# Nanobody design against a Paenibacillus STAS/SEC14 domain-containing protein

The target is a STAS/SEC14 domain-containing protein from Paenibacillus.

Target sequence: MAIVLDESAWPLVTINLGDQFDRETVDEYIAYWEKLLAGKTRFGIMMIQKGERGERPDREVTKLYMDWCKSHKEQISRSCAGIAVVTASSKLLALYKPVTALSTKKVYGCPGNVFAGEAEAQEWLGALLQKNQ

Starting nanobody, numbered sequentially along the chain: QVQLQESGGGLVQPGGSLRLSCAASGFTFSEQIMYWVRQAPEKGLEWVSTISDDGNKKYYKDSVKGRFTVSRDNAKNTLYLQMNSLKPEDAAQYYCATIEDFIPRLFDYRGQGTQVTVSS

Predicted structure:
Amino acid sequence: MAIVLDESAWPLVTINLGDQFDRETVDEYIAYWEKLLAGKTRFGIMMIQKGERGERPDREVTKLYMDWCKSHKEQISRSCAGIAVVTASSKLLALYKPVTALSTKKVYGCPGNVFAGEAEAQEWLGALLQKNQ
Amino acid sequence: QVQLQESGGGLVQPGGSLRLSCAASGFTFSEQIMYWVRQAPEKGLEWVSTISDDGNKKYYKDSVKGRFTVSRDNAKNTLYLQMNSLKPEDAAQYYCATIEDFIPRLFDYRGQGTQVTVSS
Repeated sequence: MAIVLDESAWPLVTINLGDQFDRETVDEYIAYWEKLLAGKTRFGIMMIQKGERGERPDREVTKLYMDWCKSHKEQISRSCAGIAVVTASSKLLALYKPVTALSTKKVYGCPGNVFAGEAEAQEWLGALLQKNQ
Repeated sequence: QVQLQESGGGLVQPGGSLRLSCAASGFTFSEQIMYWVRQAPEKGLEWVSTISDDGNKKYYKDSVKGRFTVSRDNAKNTLYLQMNSLKPEDAAQYYCATIEDFIPRLFDYRGQGTQVTVSS
């Protein structure tokens, strides 16, 4: 199981990935990005990351994804109101929260943030989705 | 393979200065956001400072603003942290780090760290 998607609260999309980020997962995620971008409506992404992940994708998979993001950054920035990562891990929160806004803006062109809980992430994304672009 | 190696730690008196270095290899350093974190005994990891890939944007934890300066030399693949006016609460193991932003998730790399001790 590579990707678990929940669109029931559209335009808020909740994404949960398994513990692998291999070529198959990247291909599926890029296809999902393309579906979202083709819809021509604004959306927010809540990304669930449970616990620490041990495995990193290999360099080829990393490059594939990053190259795709580079070529679509302008489209992403127009359609994606923000990306919120949710983690219960205090270690990951300490590492990610102060750097995520800069990193997400660099890669995706939109606001980014990290939260300890889903409710906080939903509220933050909701505020971004209410703003006129 | 990504490698980060911190150096420059040591023992100083309160009010003293240290300059930490982080040698990087195995990735394109000039394209990566870099940051410093620290960990004191019996405490969690604490973010200290972040610097953009080109070095033009620098961010600091409030308690170190005006005392610490982050910098980078992209030609030498090296990250620096100049620490002035050191206080006992700055004593910690200091790590340099970089982040790979793979939405759906973020991955980081960290070195082994260098120890900073501040004692009177």

All structures and effects on binding described here are computed predictions, not laboratory measurements.

## The CDR3 loop

The first design puts asparagine in place of Ile103 in the binder's CDR3, and it ranks higher than the start. Isoleucine lies against target Ile83 and Tyr108, with a backbone hydrogen bond to Tyr65. Asparagine stays against Tyr108 and hydrogen bonds to target Thr104, suggesting that the site rewards a polar group. This design becomes the template, the running best on which further mutations are made.

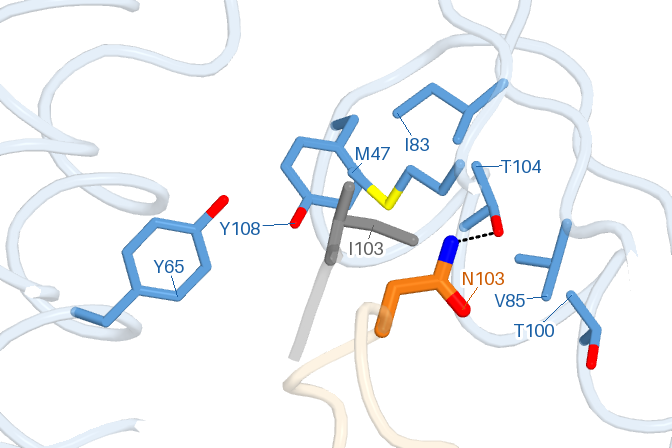
Asparagine (orange) in place of Ile103 (gray), with target residues in blue, including Tyr65, Thr104 and Tyr108. Only one of the repeated predictions is pictured each time, with dashes for its possible hydrogen bonds; only those that persist from model to model count as bonds in the text.

Asparagine in place of both Ile99 and Asp101, with glycine in place of Pro104, outperforms the template in silico. Position 99 trades packing against target Tyr96 and Val99 for a hydrogen bond to Ser103. Position 101 leaves target Met66 to bond with Ser103, Thr104 and, through the backbone, Tyr108. Glycine gives up proline's contacts with target Leu17 and Met47. The polar network may explain the gain, though no mutation is isolated. All three carry forward.

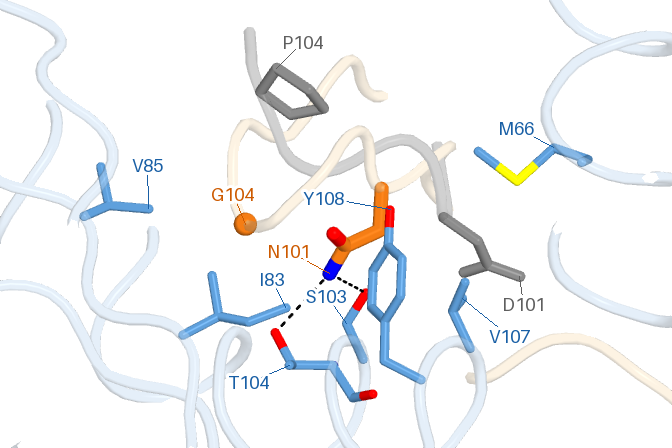
Asparagine in place of Asp101 and glycine in place of Pro104, with target Ser103, Thr104 and Tyr108.

Leucine in place of Ile51 in CDR2, aspartate in place of Asn101 and alanine in place of Gly104 together rank far lower. Position 101 loses its hydrogen bonds, and binder Asn99 loses its bond to target Ser103. Neither Leu51 nor Ala104 finds a lasting partner on the target.

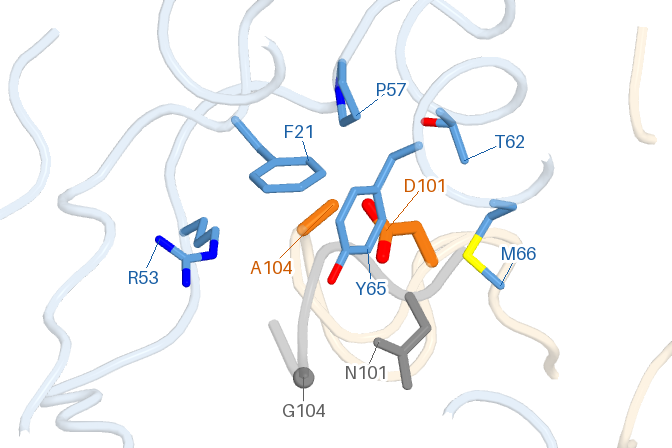
Aspartate in place of Asn101 and alanine in place of Gly104, with target Phe21 and Thr62 and the old binder overlaid on the new pose.

Glutamate in place of binder Asp108 leaves predicted binding about the same, and the template stands. Both acids hydrogen bond to target Tyr96 and make a backbone bond with Arg56. The salt bridge to target Arg53 disappears, apparently at little cost.

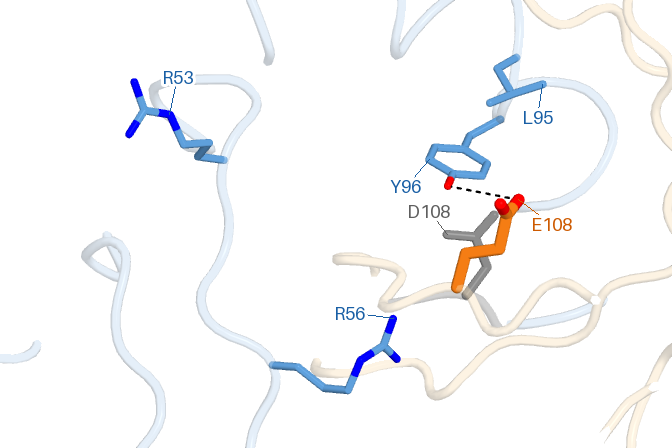
Glutamate in place of Asp108, with target Arg53, Arg56 and Tyr96.

Arginine in place of Asn103 is strongly disfavored by the calculation. In the current template, asparagine sits among target Tyr29, Ile45, Met47 and Ile83, hydrogen bonding to Tyr29. Arginine instead reaches target Leu17, Pro57 and the backbone of Asp19 and Glu55, and the binder shifts position. A long, charged side chain probably cannot fit the largely nonpolar pocket.

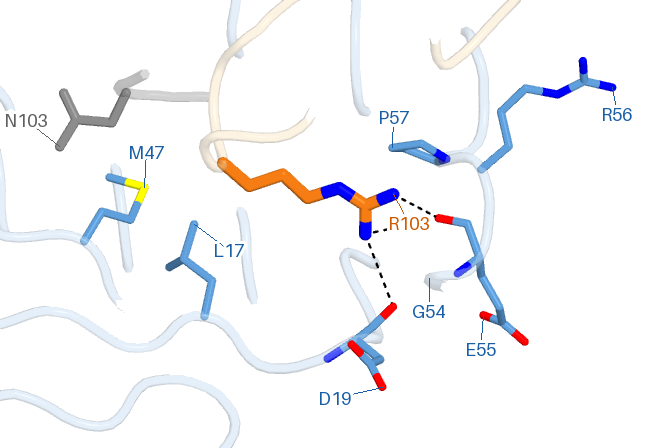
Arginine in place of Asn103, with target Leu17, Asp19 and Glu55 and the old binder overlaid on the new pose.

## The target helix around Leu102 and the adjoining CDR3 site

In CDR1, serine in place of Ile33 gives a poorer predicted binder. Isoleucine covers target Leu102 and Ser103, whereas serine reaches only Leu102, so the smaller side chain likely buries less of the helix.

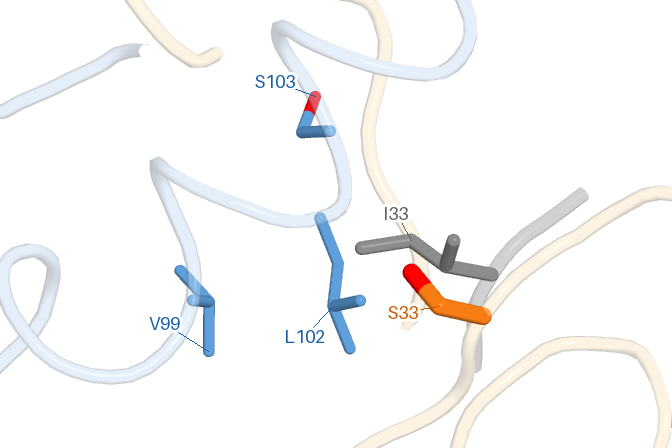
Serine in place of Ile33, with target Val99, Leu102 and Ser103.

A design with leucine in place of Asn99, tyrosine in place of Gly104 and isoleucine in place of Arg105 ranks far below the template. Leucine rests on target Tyr96 but cannot keep the hydrogen bond to Ser103. Tyrosine meets target Phe21, and isoleucine only grazes Gln49 and Tyr96. The lost bond or the added bulk at binder position 104 could be responsible.

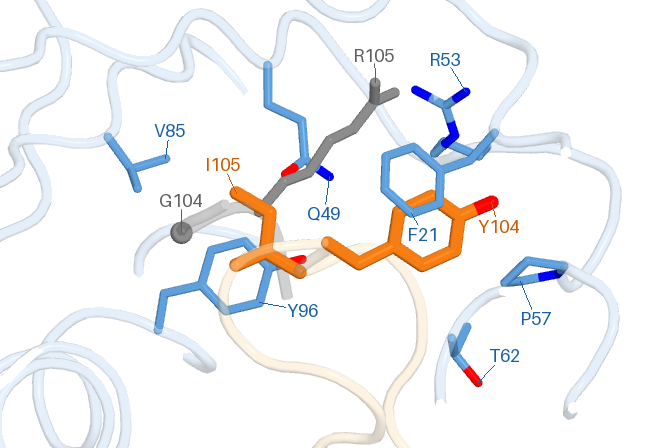
Tyrosine in place of Gly104 and isoleucine in place of Arg105, with target Phe21, Gln49 and Tyr96 and the old binder overlaid on the new pose.

Leucine in place of Ser52, in CDR2, is predicted to diminish binding. Serine fits against target Leu102, while the larger leucine hardly engages it. Binder Glu100 also loses target Thr62 and Met66, which suggests that bulk here disturbs the wider fit.

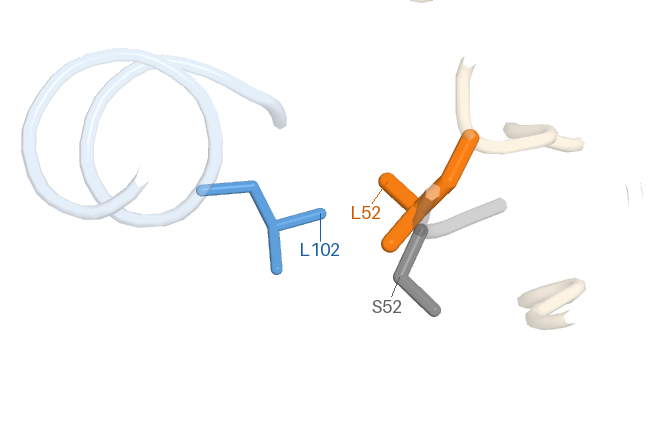
Leucine in place of Ser52, with target Leu102.

With glycine in place of Asn101, the design underperforms in silico. The bonds to target Ser103, Thr104 and Tyr108 give way to faint contact with Thr62 and Met66, and the binder settles differently. The amide side chain appears to help anchor the loop.

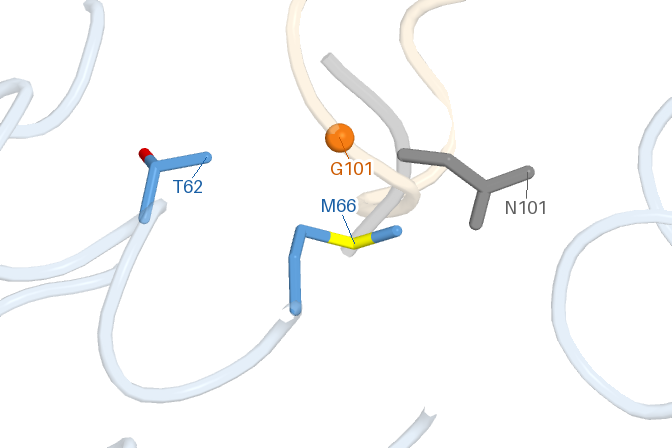
Glycine in place of Asn101, with target Thr62 and Met66 and the old binder overlaid on the new pose.

Arginine in place of Phe102, glycine in place of Arg105 and isoleucine in place of Leu106 make a much poorer predicted binder. Arginine keeps most of phenylalanine's neighbors and hydrogen bonds to target Thr62, but loses Met66. Glycine gives up target Gln49, and isoleucine holds Tyr96 without Val99. Thinner hydrophobic packing is a plausible cause, though the three effects cannot be separated.

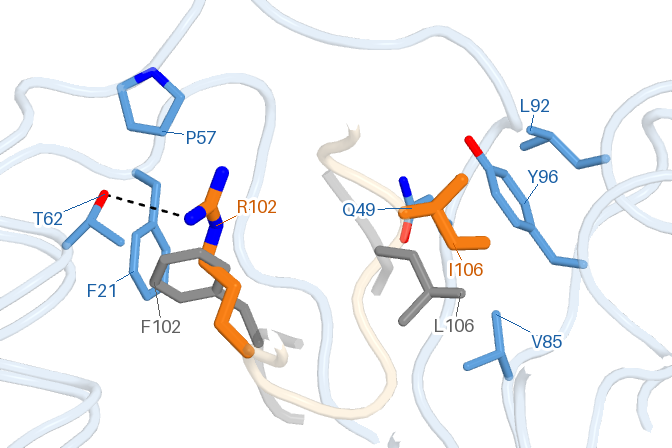
Arginine in place of Phe102 and isoleucine in place of Leu106, with target Phe21, Thr62 and Tyr96.

Next come glutamate in place of Asp53, histidine in place of Asn99 and isoleucine in place of Asn103, a combination that ranks far lower. Glutamate preserves the CDR2 salt bridge to target Lys106, and histidine still bonds to Ser103. Isoleucine lies against target Leu17, Tyr29 and Tyr65 without the hydrogen bond to Tyr29. This agrees with the earlier preference for asparagine, although the other mutations may contribute.

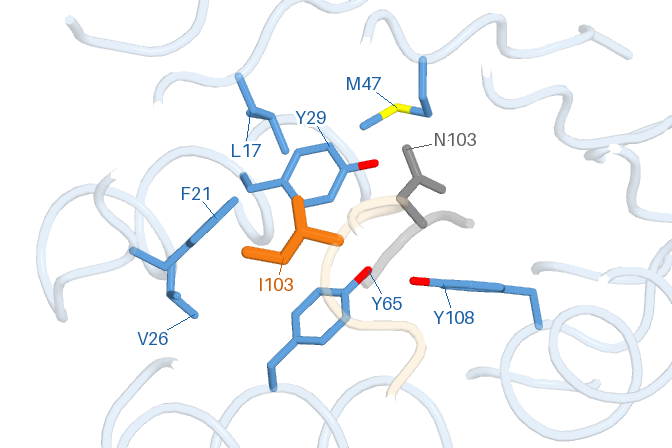
Isoleucine in place of Asn103, with target Leu17, Tyr29 and Tyr65.

Isoleucine in place of Asn101 is predicted to diminish binding sharply. It touches target Ser103 and Tyr108 but makes none of asparagine's hydrogen bonds. Covering polar groups without satisfying them may be especially costly.

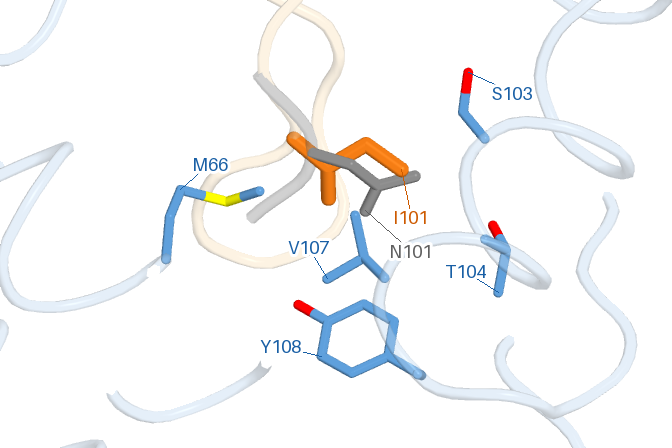
Isoleucine in place of Asn101, with target Ser103, Thr104 and Tyr108.

Aspartate in place of Asn101, this time alone, is disfavored by the calculation. It still bonds to target Ser103, Thr104 and Tyr108, though its packing moves from Tyr108 to Ser103. Hydrogen bonding therefore does not explain the drop, which may reflect the cost of partly burying a charge.

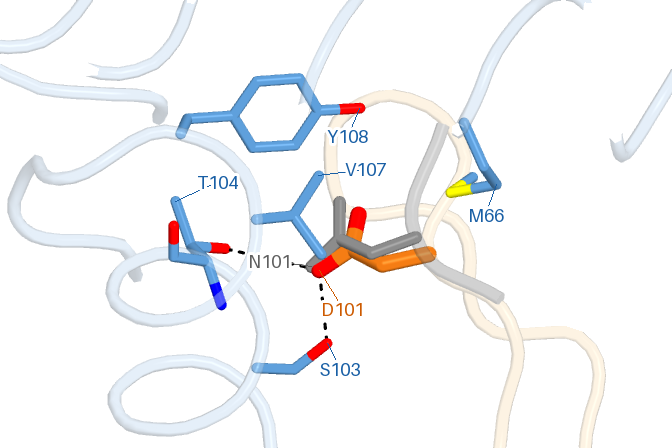
Aspartate in place of Asn101, with target Ser103, Thr104 and Tyr108.

## The flanks at target Arg53 and Leu102

Valine in place of Arg105 is predicted to boost binding, and it joins the template. Arginine lies against target Gln49, whereas valine nestles among Leu17, Arg53 and Val85. A compact nonpolar group likely suits this patch, and it removes a positive charge near Arg53. Binder Asn103 also exchanges its bond to target Tyr29 for bonds to Trp33 and Tyr108.

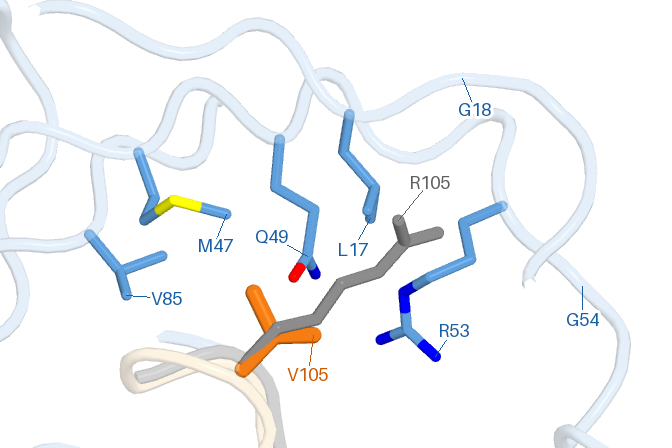
Valine in place of Arg105, with target Leu17, Gln49, Arg53 and Val85.

Tryptophan in place of Phe107 ranks lower than this new template. The larger ring keeps target Arg53, Arg56 and Pro57 and adds Gly54 and Glu55, so the contacts offer no clear reason for the decline.

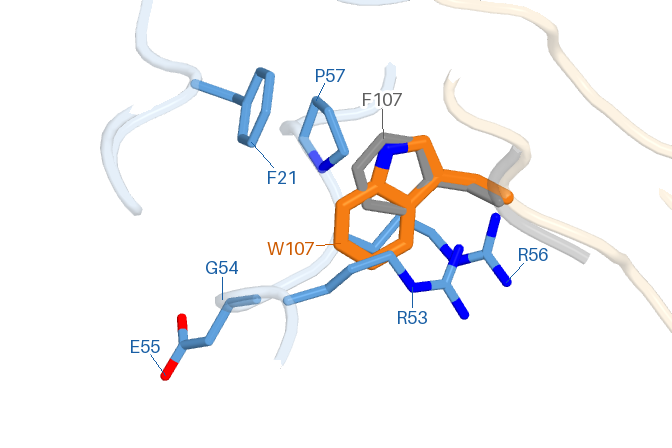
Tryptophan in place of Phe107, with target residues Arg53 through Pro57.

Tyrosine in place of Ser52 underperforms by a wide margin in silico. It still touches target Leu102, but binder Asn101 loses its packing against target Tyr108, and binder Asn103 trades bonds to target Trp33 and Tyr65 for one to Tyr29. As with leucine, bulk here seems to unsettle CDR3.

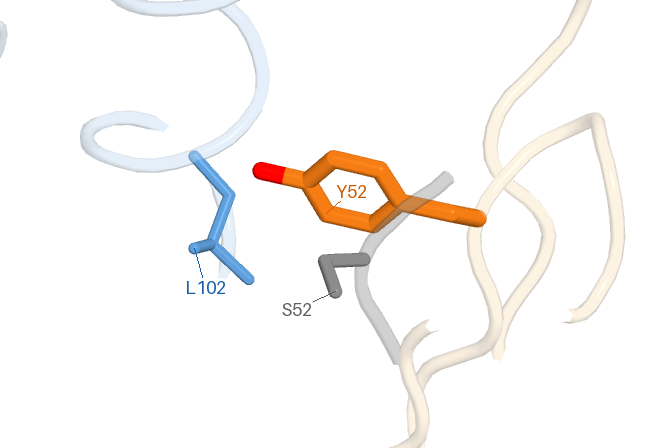
Tyrosine in place of Ser52, with target Leu102.

## The whole interface

The best design is the one that adds valine in place of Arg105 to Asn99, Asn101, Asn103 and Gly104. It ranks far higher than the start, and its interface is predicted with confidence.

Final sequence: QVQLQESGGGLVQPGGSLRLSCAASGFTFSEQIMYWVRQAPEKGLEWVSTISDDGNKKYYKDSVKGRFTVSRDNAKNTLYLQMNSLKPEDAAQYYCATNENFNGVLFDYRGQGTQVTVSS

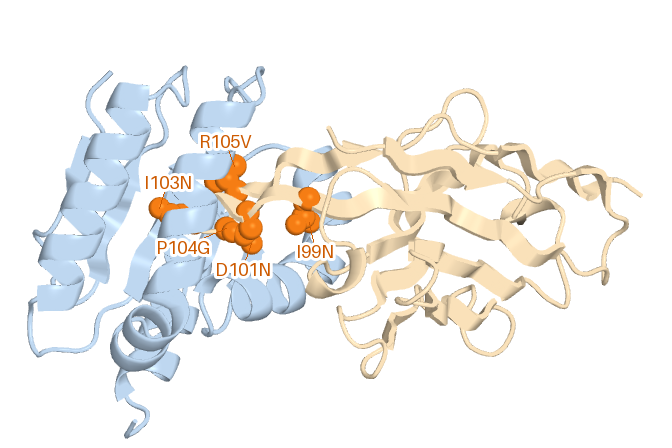
The final complex, with the target pale blue, the binder pale orange and side chains that differ from the start as orange spheres.

The predictions favor a CDR3 with small, neutral hydrogen bonding groups at its center. Binder Asn101 pairs with target Ser103 and Thr104, and binder Asn103 with target Trp33, Tyr65 and Tyr108. Single mutations support both choices, while binder Asn99 and Gly104 are supported only in combination.

Around this center, the favored side chains are hydrophobic. Binder Phe102 lies against target Phe21, Tyr65 and Met66, Val105 against target Leu17 and Val85, Leu106 against target Tyr96 and Val99, and Phe107 along the target's Arg53 to Pro57 loop. Beside target Leu102, the calculation prefers isoleucine at binder position 33 and a small serine at 52. Binder Glu31 and Asp53 add modelled salt bridges to target Lys70 and Lys106, though neither is tested alone, and binder position 108 accepts either acid.

On the binder, the predictions argue against added bulk at 52, serine at 33, tryptophan at 107, a charged or purely nonpolar side chain at 101 or 103, and glycine at 101.